Minibinder design against a WGR domain-containing protein

The target is a WGR domain-containing protein from Eubacteriales, possibly a single domain of it.

Target sequence: MEKRILISKILLFRDKIERWRICINYISNADFVLGYGFDKDKKMWKVYENNERGLKYEEYFKSEEEALEKLYKKVKFCYRTIK

The site is a largely helical surface, edged by loops and a strand, with both nonpolar and charged side chains. The binder is a helical protein of 94 residues that initially has no reliable modelled placement on the target.

Starting sequence: SEDEELAKKAEKIIKKIIKLAKKGDDEAFDEIMDILDSNPEVMELVLVSVVRKILENDKSFKKKANKARKEAKGDKEALKNVNLYIDHAEEILQ

All structures and effects on binding here are computational judgments from structure prediction, not measurements.

1. Changing methionine 33 to isoleucine, in binder helix 2, is predicted to render the binder more potent. The complex now has a credible arrangement, with Ile33 resting against target Phe13 and Lys76. A branched, less flexible side chain may fit this nonpolar spot more snugly. The substitution is kept.

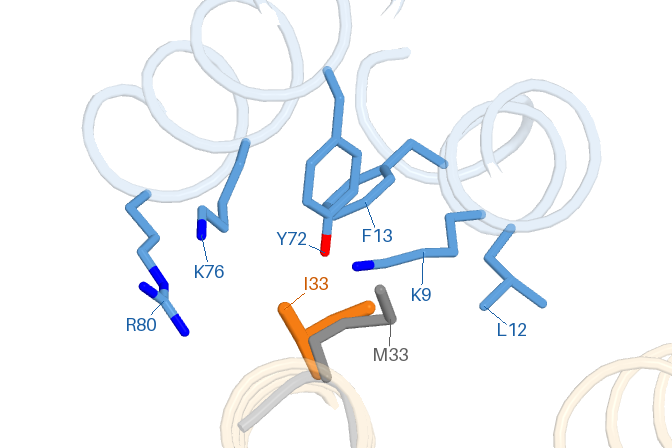
Methionine 33 to isoleucine near target Phe13 and Lys76, with the old side chain gray, the new one orange and target residues blue. The close-ups each come from a single predicted structure, whose polar contacts are dashed; the text counts only contacts that most of the models share.

2. The variant with aspartate 37 to valine (helix 2) and glutamate 77 to leucine (helix 5) is computed to bind far worse than the best design so far. Asp37 formed salt bridges to target Lys9 and Lys76 and a hydrogen bond to Tyr72, while Glu77 lay against target Tyr26. Valine cannot make those bonds, which may be why no dependable complex emerges, though either substitution could be responsible.

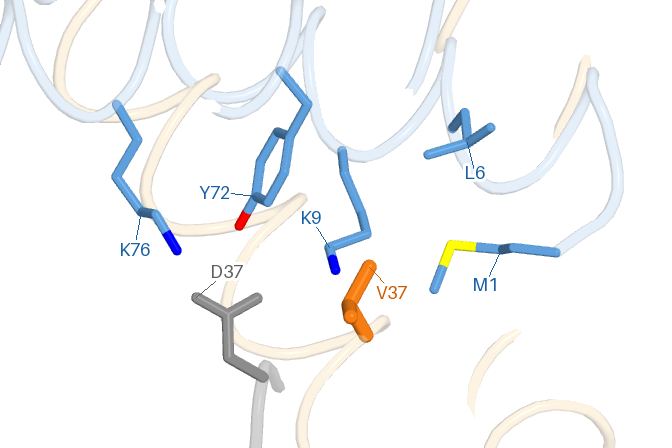
Aspartate 37 to valine, overlaid on the earlier complex, near target Lys9, Tyr72 and Lys76.

3. With phenylalanine 29 to tyrosine, in helix 2, the binder's predicted hold on the target is weaker. Phe29 nestled among target Leu12, Phe13, Lys16 and Tyr79, whereas the variant cannot be placed with confidence. The only addition is a hydroxyl, which suggests that this pocket lacks either room or a polar partner for it.

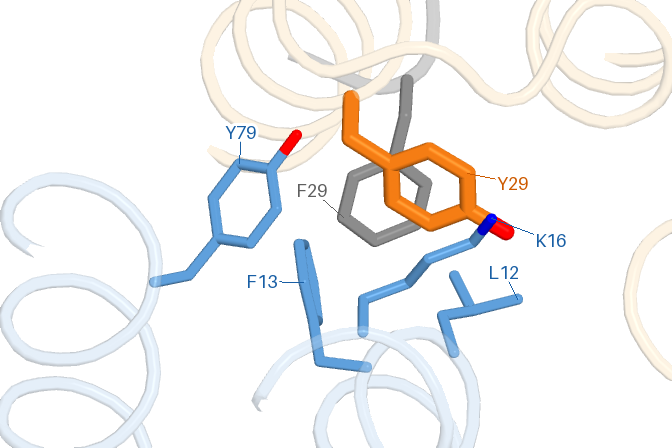
Phenylalanine 29 to tyrosine among target Leu12, Phe13, Lys16 and Tyr79.

4. Combining phenylalanine 29 to tyrosine, aspartate 34 to glutamate (helix 2), leucine 47 to alanine (helix 3) and alanine 89 to lysine (helix 5) is predicted to make the binder far less potent. Asp34 paired with target Arg80, Leu47 covered target Ile5, Ser8 and Lys9, and Ala89 grazed target Leu11. The variant's placement is uncertain. Tyr29 is already unfavorable alone, and the other substitutions appear to add to the cost.

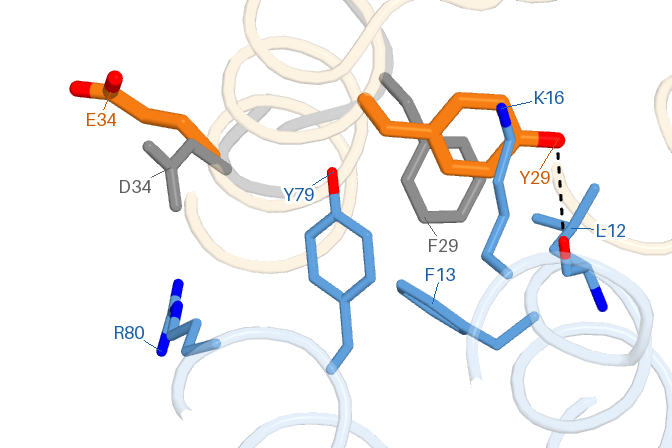
Phenylalanine 29 to tyrosine and aspartate 34 to glutamate near target Phe13, Tyr79 and Arg80.

5. Phenylalanine 29 to glutamate with arginine 52 to lysine (helix 3) gives binding computed to be far worse, and no trustworthy complex. Arg52 had no consistent target contact. The likelier cause, though not isolated, is a carboxylate replacing the ring that lay against target Leu12 and Phe13.

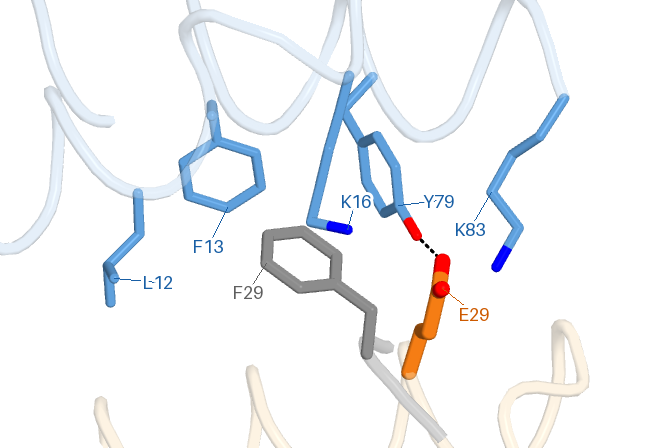
Phenylalanine 29 to glutamate near target Leu12, Phe13, Lys16 and Tyr79.

6. In the variant with methionine 43 to glutamate (helix 3) and asparagine 81 to serine (helix 5), the modelled hold is stronger. Met43 only brushed target Ile5, but Glu43 lies against target Met1 and pairs with Lys9, which binder Asp37 releases. Asn81 hydrogen-bonded to the backbone of target Ile22 and touched Cys23; the shorter Ser81 bonds to the backbone of target Ile24 and touches Tyr26. Either the charge pairing or the new strand contact could help, and both substitutions are kept.

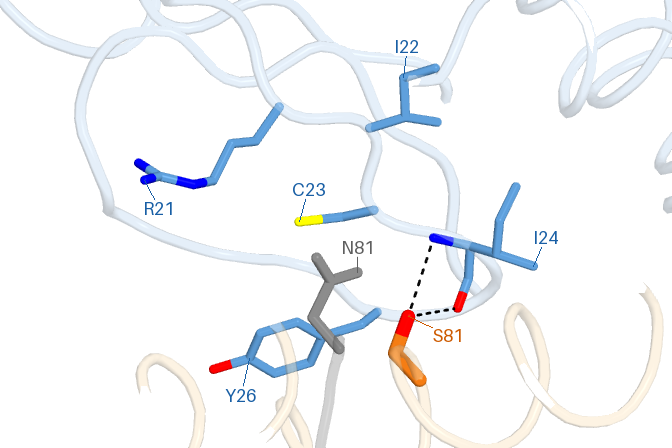
Asparagine 81 to serine beside target Ile22, Cys23, Ile24 and Tyr26.

7. Glutamate 71 to tyrosine, in helix 4, is expected to render the binder far less potent. Glu71 formed a salt bridge with target Arg21, and the neutral Tyr71 finds no lasting contact. Binder Asp30 also trades target Tyr79 for Arg80. The lost charge pair plausibly contributes to the drop.

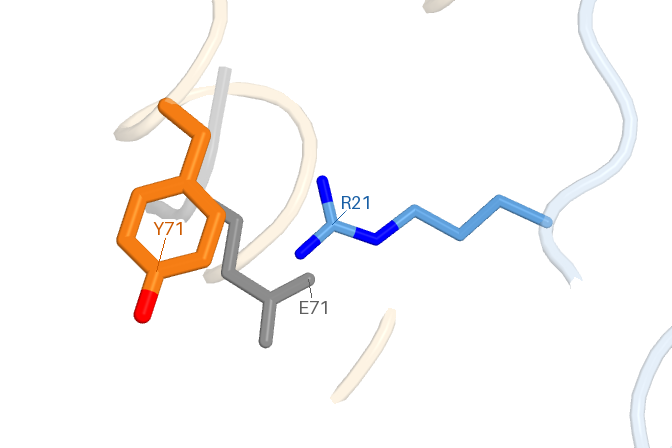
Glutamate 71 to tyrosine near target Arg21.

8. The variant with aspartate 37 to serine, glutamate 43 to alanine, lysine 64 to tyrosine (helix 4) and isoleucine 92 to valine (helix 5) is predicted to bind far worse. Asp37 paired with target Lys76 and Arg80, Glu43 with target Lys9, and Lys64 with target Asp15, while Ile92 skimmed target Ser8 and Leu11. Removing these charges together may explain why the binder no longer settles into a clear position, but no single substitution can be blamed.

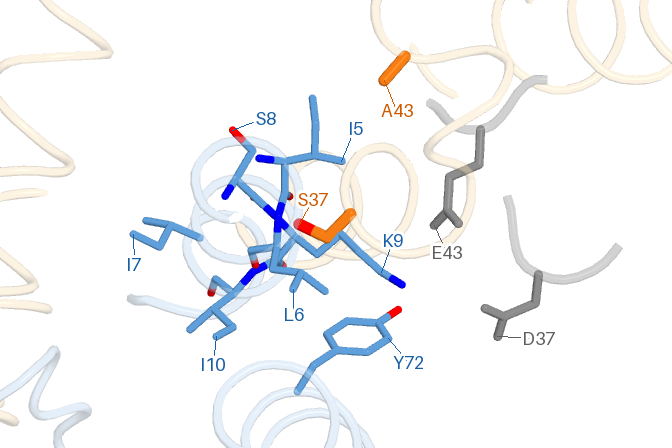
Aspartate 37 to serine and glutamate 43 to alanine, overlaid on the earlier complex, near target Lys9 and Tyr72.

9. With glutamate 5 to lysine (helix 1) and leucine 47 to glutamine, the predicted hold is stronger. Binder position 5 makes no regular target contact in either form. Gln47 keeps leucine's packing against target Ile5 and Lys9, exchanges Ser8 for Met1, and adds a hydrogen bond to Lys9. Binder Glu43 also gains a bond to target Tyr72. An amide seems suited to this partly polar spot, although its effect is not isolated. Both substitutions carry forward.

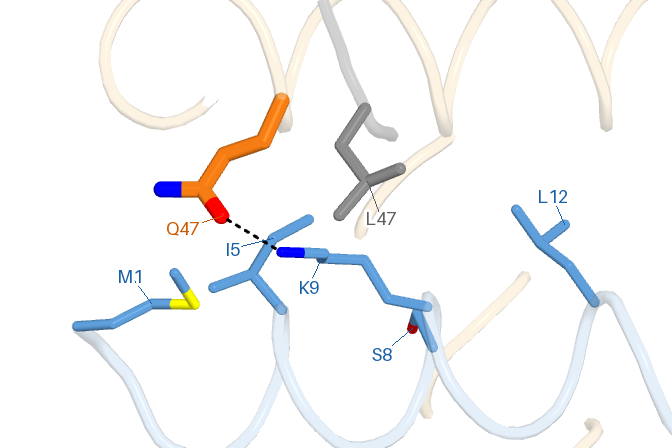
Leucine 47 to glutamine near target Met1, Ile5 and Lys9.

10. Together, phenylalanine 29 to aspartate, aspartate 34 to glutamate, leucine 55 to proline (helix 3) and isoleucine 92 to valine are predicted to leave the binder far less potent. No reliable arrangement is found. Phe29 and Leu55 both covered target Leu12, so that patch presumably loses packing, and proline may also distort the helix.

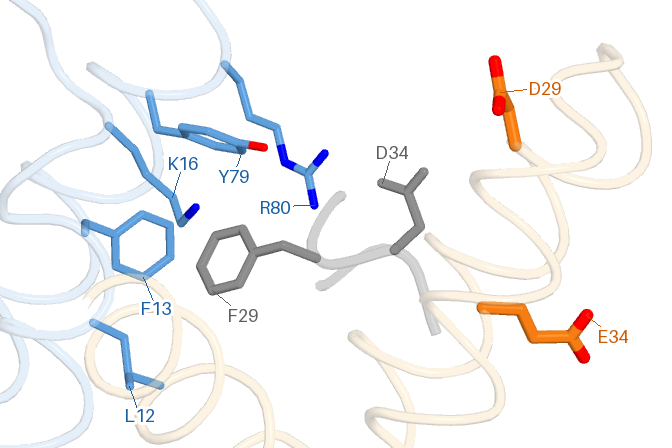
Phenylalanine 29 to aspartate and aspartate 34 to glutamate, overlaid on the earlier complex, near target Leu12, Phe13 and Arg80.

11. The variant with aspartate 34 to tyrosine and glutamate 43 to aspartate is computed to bind far worse. Tyr34 loses the salt bridge to target Arg80. Asp43 gives up target Lys9 and Tyr72 and merely grazes Ile5, perhaps because it is one carbon too short. The binder shifts, and its Asp37 leaves target Arg80 for Lys9 and Tyr72.

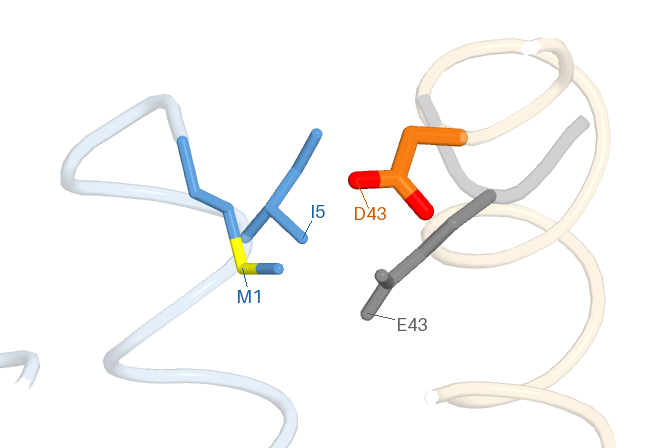
Glutamate 43 to aspartate near target Met1 and Ile5, with the earlier binder overlaid on the new complex.

12. With isoleucine 92 to valine alone, the modelled hold is far weaker. Ile92 only skimmed target Ile5 and Ser8, and Val92 has no persistent contact. Binder Glu43 and Gln47 lose their hydrogen bonds to the target, and Asp37 again leaves target Arg80. The faint contact at position 92 does not by itself explain so large an effect.

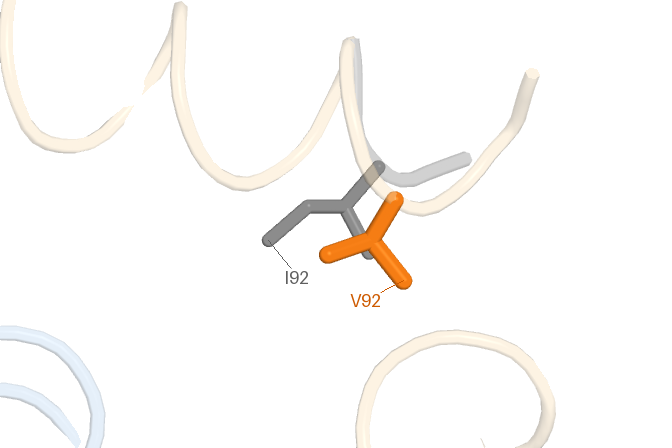
Isoleucine 92 to valine, with the earlier binder overlaid on the new complex and no target residue close enough to draw.

13. Aspartate 26 to glycine, aspartate 30 to phenylalanine and aspartate 37 to leucine (all helix 2), with isoleucine 54 to threonine (helix 3), are expected to make the binder far less potent. The aspartates engaged target Lys16, Tyr79, Lys76 and Arg80, and Ile54 rested on target Leu12. The variant has no convincing placement, probably reflecting the loss of both charge pairing and nonpolar cover.

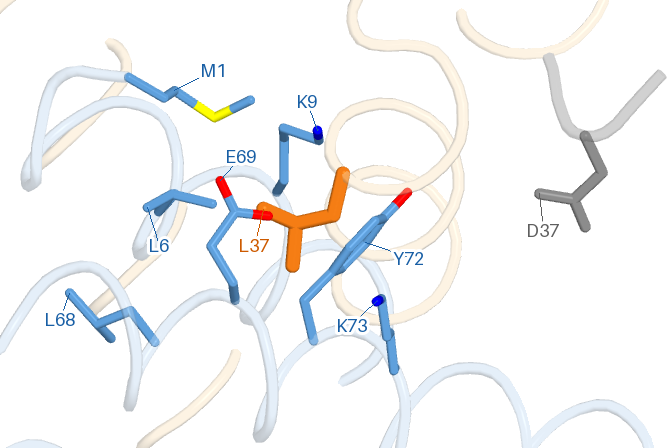
Aspartate 37 to leucine, overlaid on the earlier complex, near target Lys9, Tyr72 and Lys73.

14. The isoleucine 92 to glutamate variant is predicted to bind far worse. Glu92 makes no stable contact, the binder moves, and its Asp34 and Asp37 both lose target Arg80. Since valine also fares badly, charge alone is an unlikely explanation. Isoleucine's size and shape may help seat this end of helix 5.

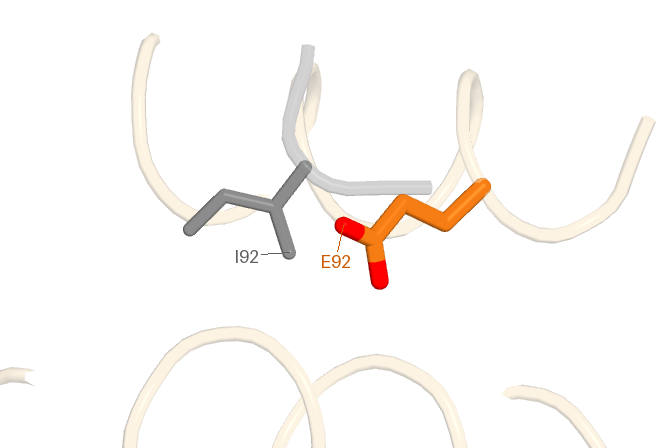
Isoleucine 92 to glutamate, with the earlier binder overlaid on the new complex and no target residue close enough to draw.

15. With aspartate 3 to glutamate (helix 1), alanine 28 to serine (helix 2), and valine 48 to isoleucine and serine 49 to lysine (helix 3), the computed hold is stronger. Of these positions, only 48 consistently touches the target: valine met target Ile5, and the larger isoleucine also reaches Met1. Binder Tyr85 gains a hydrogen bond to target Arg14 and packing against Ile24. Fuller nonpolar contact may help, but the credit cannot be divided. All four are kept.

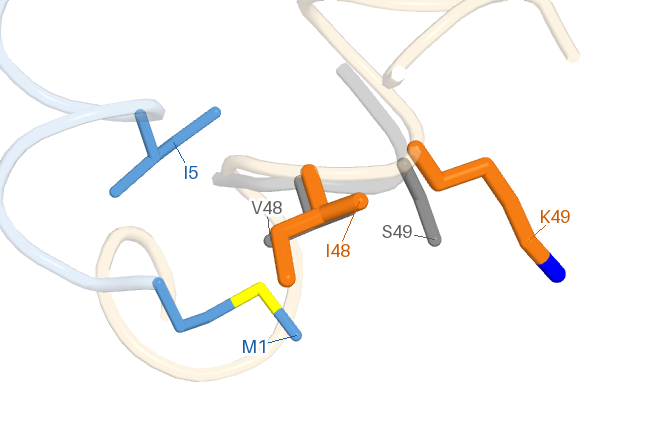
Valine 48 to isoleucine and serine 49 to lysine near target Met1 and Ile5.

16. Aspartate 34 to tyrosine with lysine 64 to glutamine is predicted to render the binder less potent. Tyr34 again loses target Arg80, as does binder Asp30. Gln64 replaces a salt bridge to target Asp15 with packing and hydrogen bonds to Arg14 and Asp15. These neutral contacts apparently do not make up for the lost charge pairs.

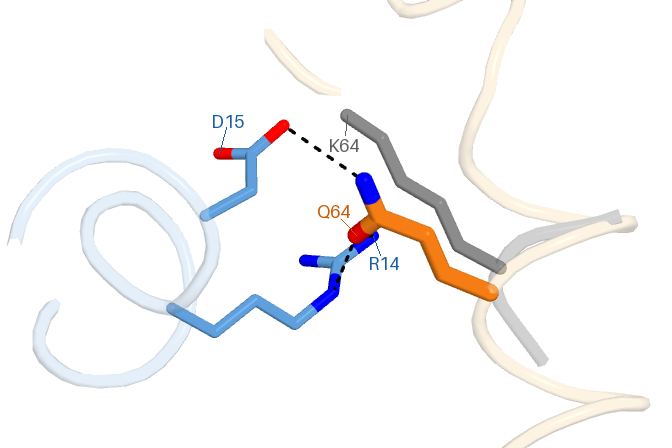
Lysine 64 to glutamine beside target Arg14 and Asp15.

17. The variant with phenylalanine 29 to leucine and, in helix 5, glutamate 77 to asparagine, alanine 78 to isoleucine and histidine 88 to glutamine is computed to bind far worse. Ala78 sat against target Tyr26, which Glu77 brushed, and His88 lay on target Arg4 and Ile7. Leucine may underfill the Phe29 pocket, or isoleucine may crowd target Tyr26, but the complex is too uncertain to tell.

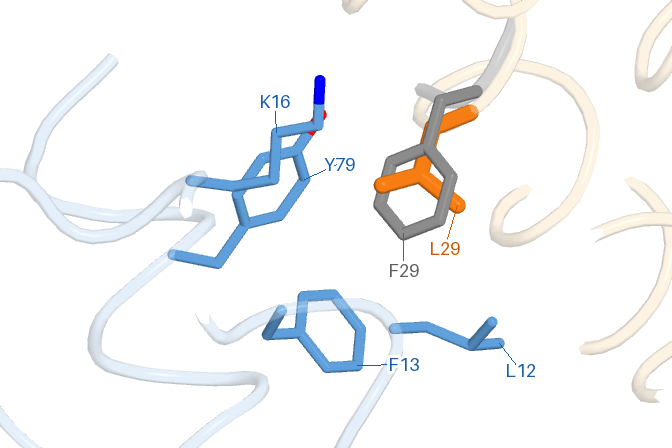
Phenylalanine 29 to leucine among target Leu12, Phe13, Lys16 and Tyr79.

The best design overall is variant 15, which accumulates the substitutions of variants 1, 6, 9 and 15. It has a confidently modelled interface and is predicted to bind far better than the starting design.

Final sequence: SEEEKLAKKAEKIIKKIIKLAKKGDDESFDEIIDILDSNPEVEELVQIKVVRKILENDKSFKKKANKARKEAKGDKEALKSVNLYIDHAEEILQ

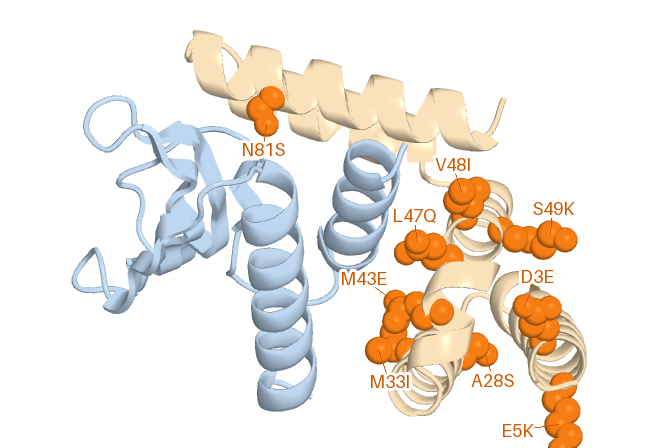
The whole final complex, with the target pale blue, the binder pale orange and side chains that differ from the start as orange spheres.

The predictions favor a nonpolar center on binder helices 2 and 3. Phe29 and Ile33 cover target Phe13, while Phe29, Val51, Ile54 and Leu55 surround target Leu12. Binder Ile48 extends this packing to target Met1 and Ile5.

Around that center, they favor complementary charges. Binder aspartates 26, 30, 34 and 37 face target Lys16, Lys76, Arg80 and Lys83. Target Lys9 takes the long acidic Glu43 and the amide of Gln47, and target Asp15 takes the basic Lys64. Helix 5 contributes small Ala78 and Ser81 beside target Tyr26, Tyr85 at target Leu11, Arg14 and Ile24, and His88 and Glu91 at target Arg4.

The predictions argue against replacing binder Phe29, removing the helix 2 acids or shortening Glu43, although most of that evidence comes from combined substitutions. Single substitutions also favor keeping binder Glu71 and Ile92, even though Glu71 is not among the final contacts and Ile92 touches only target Ile5.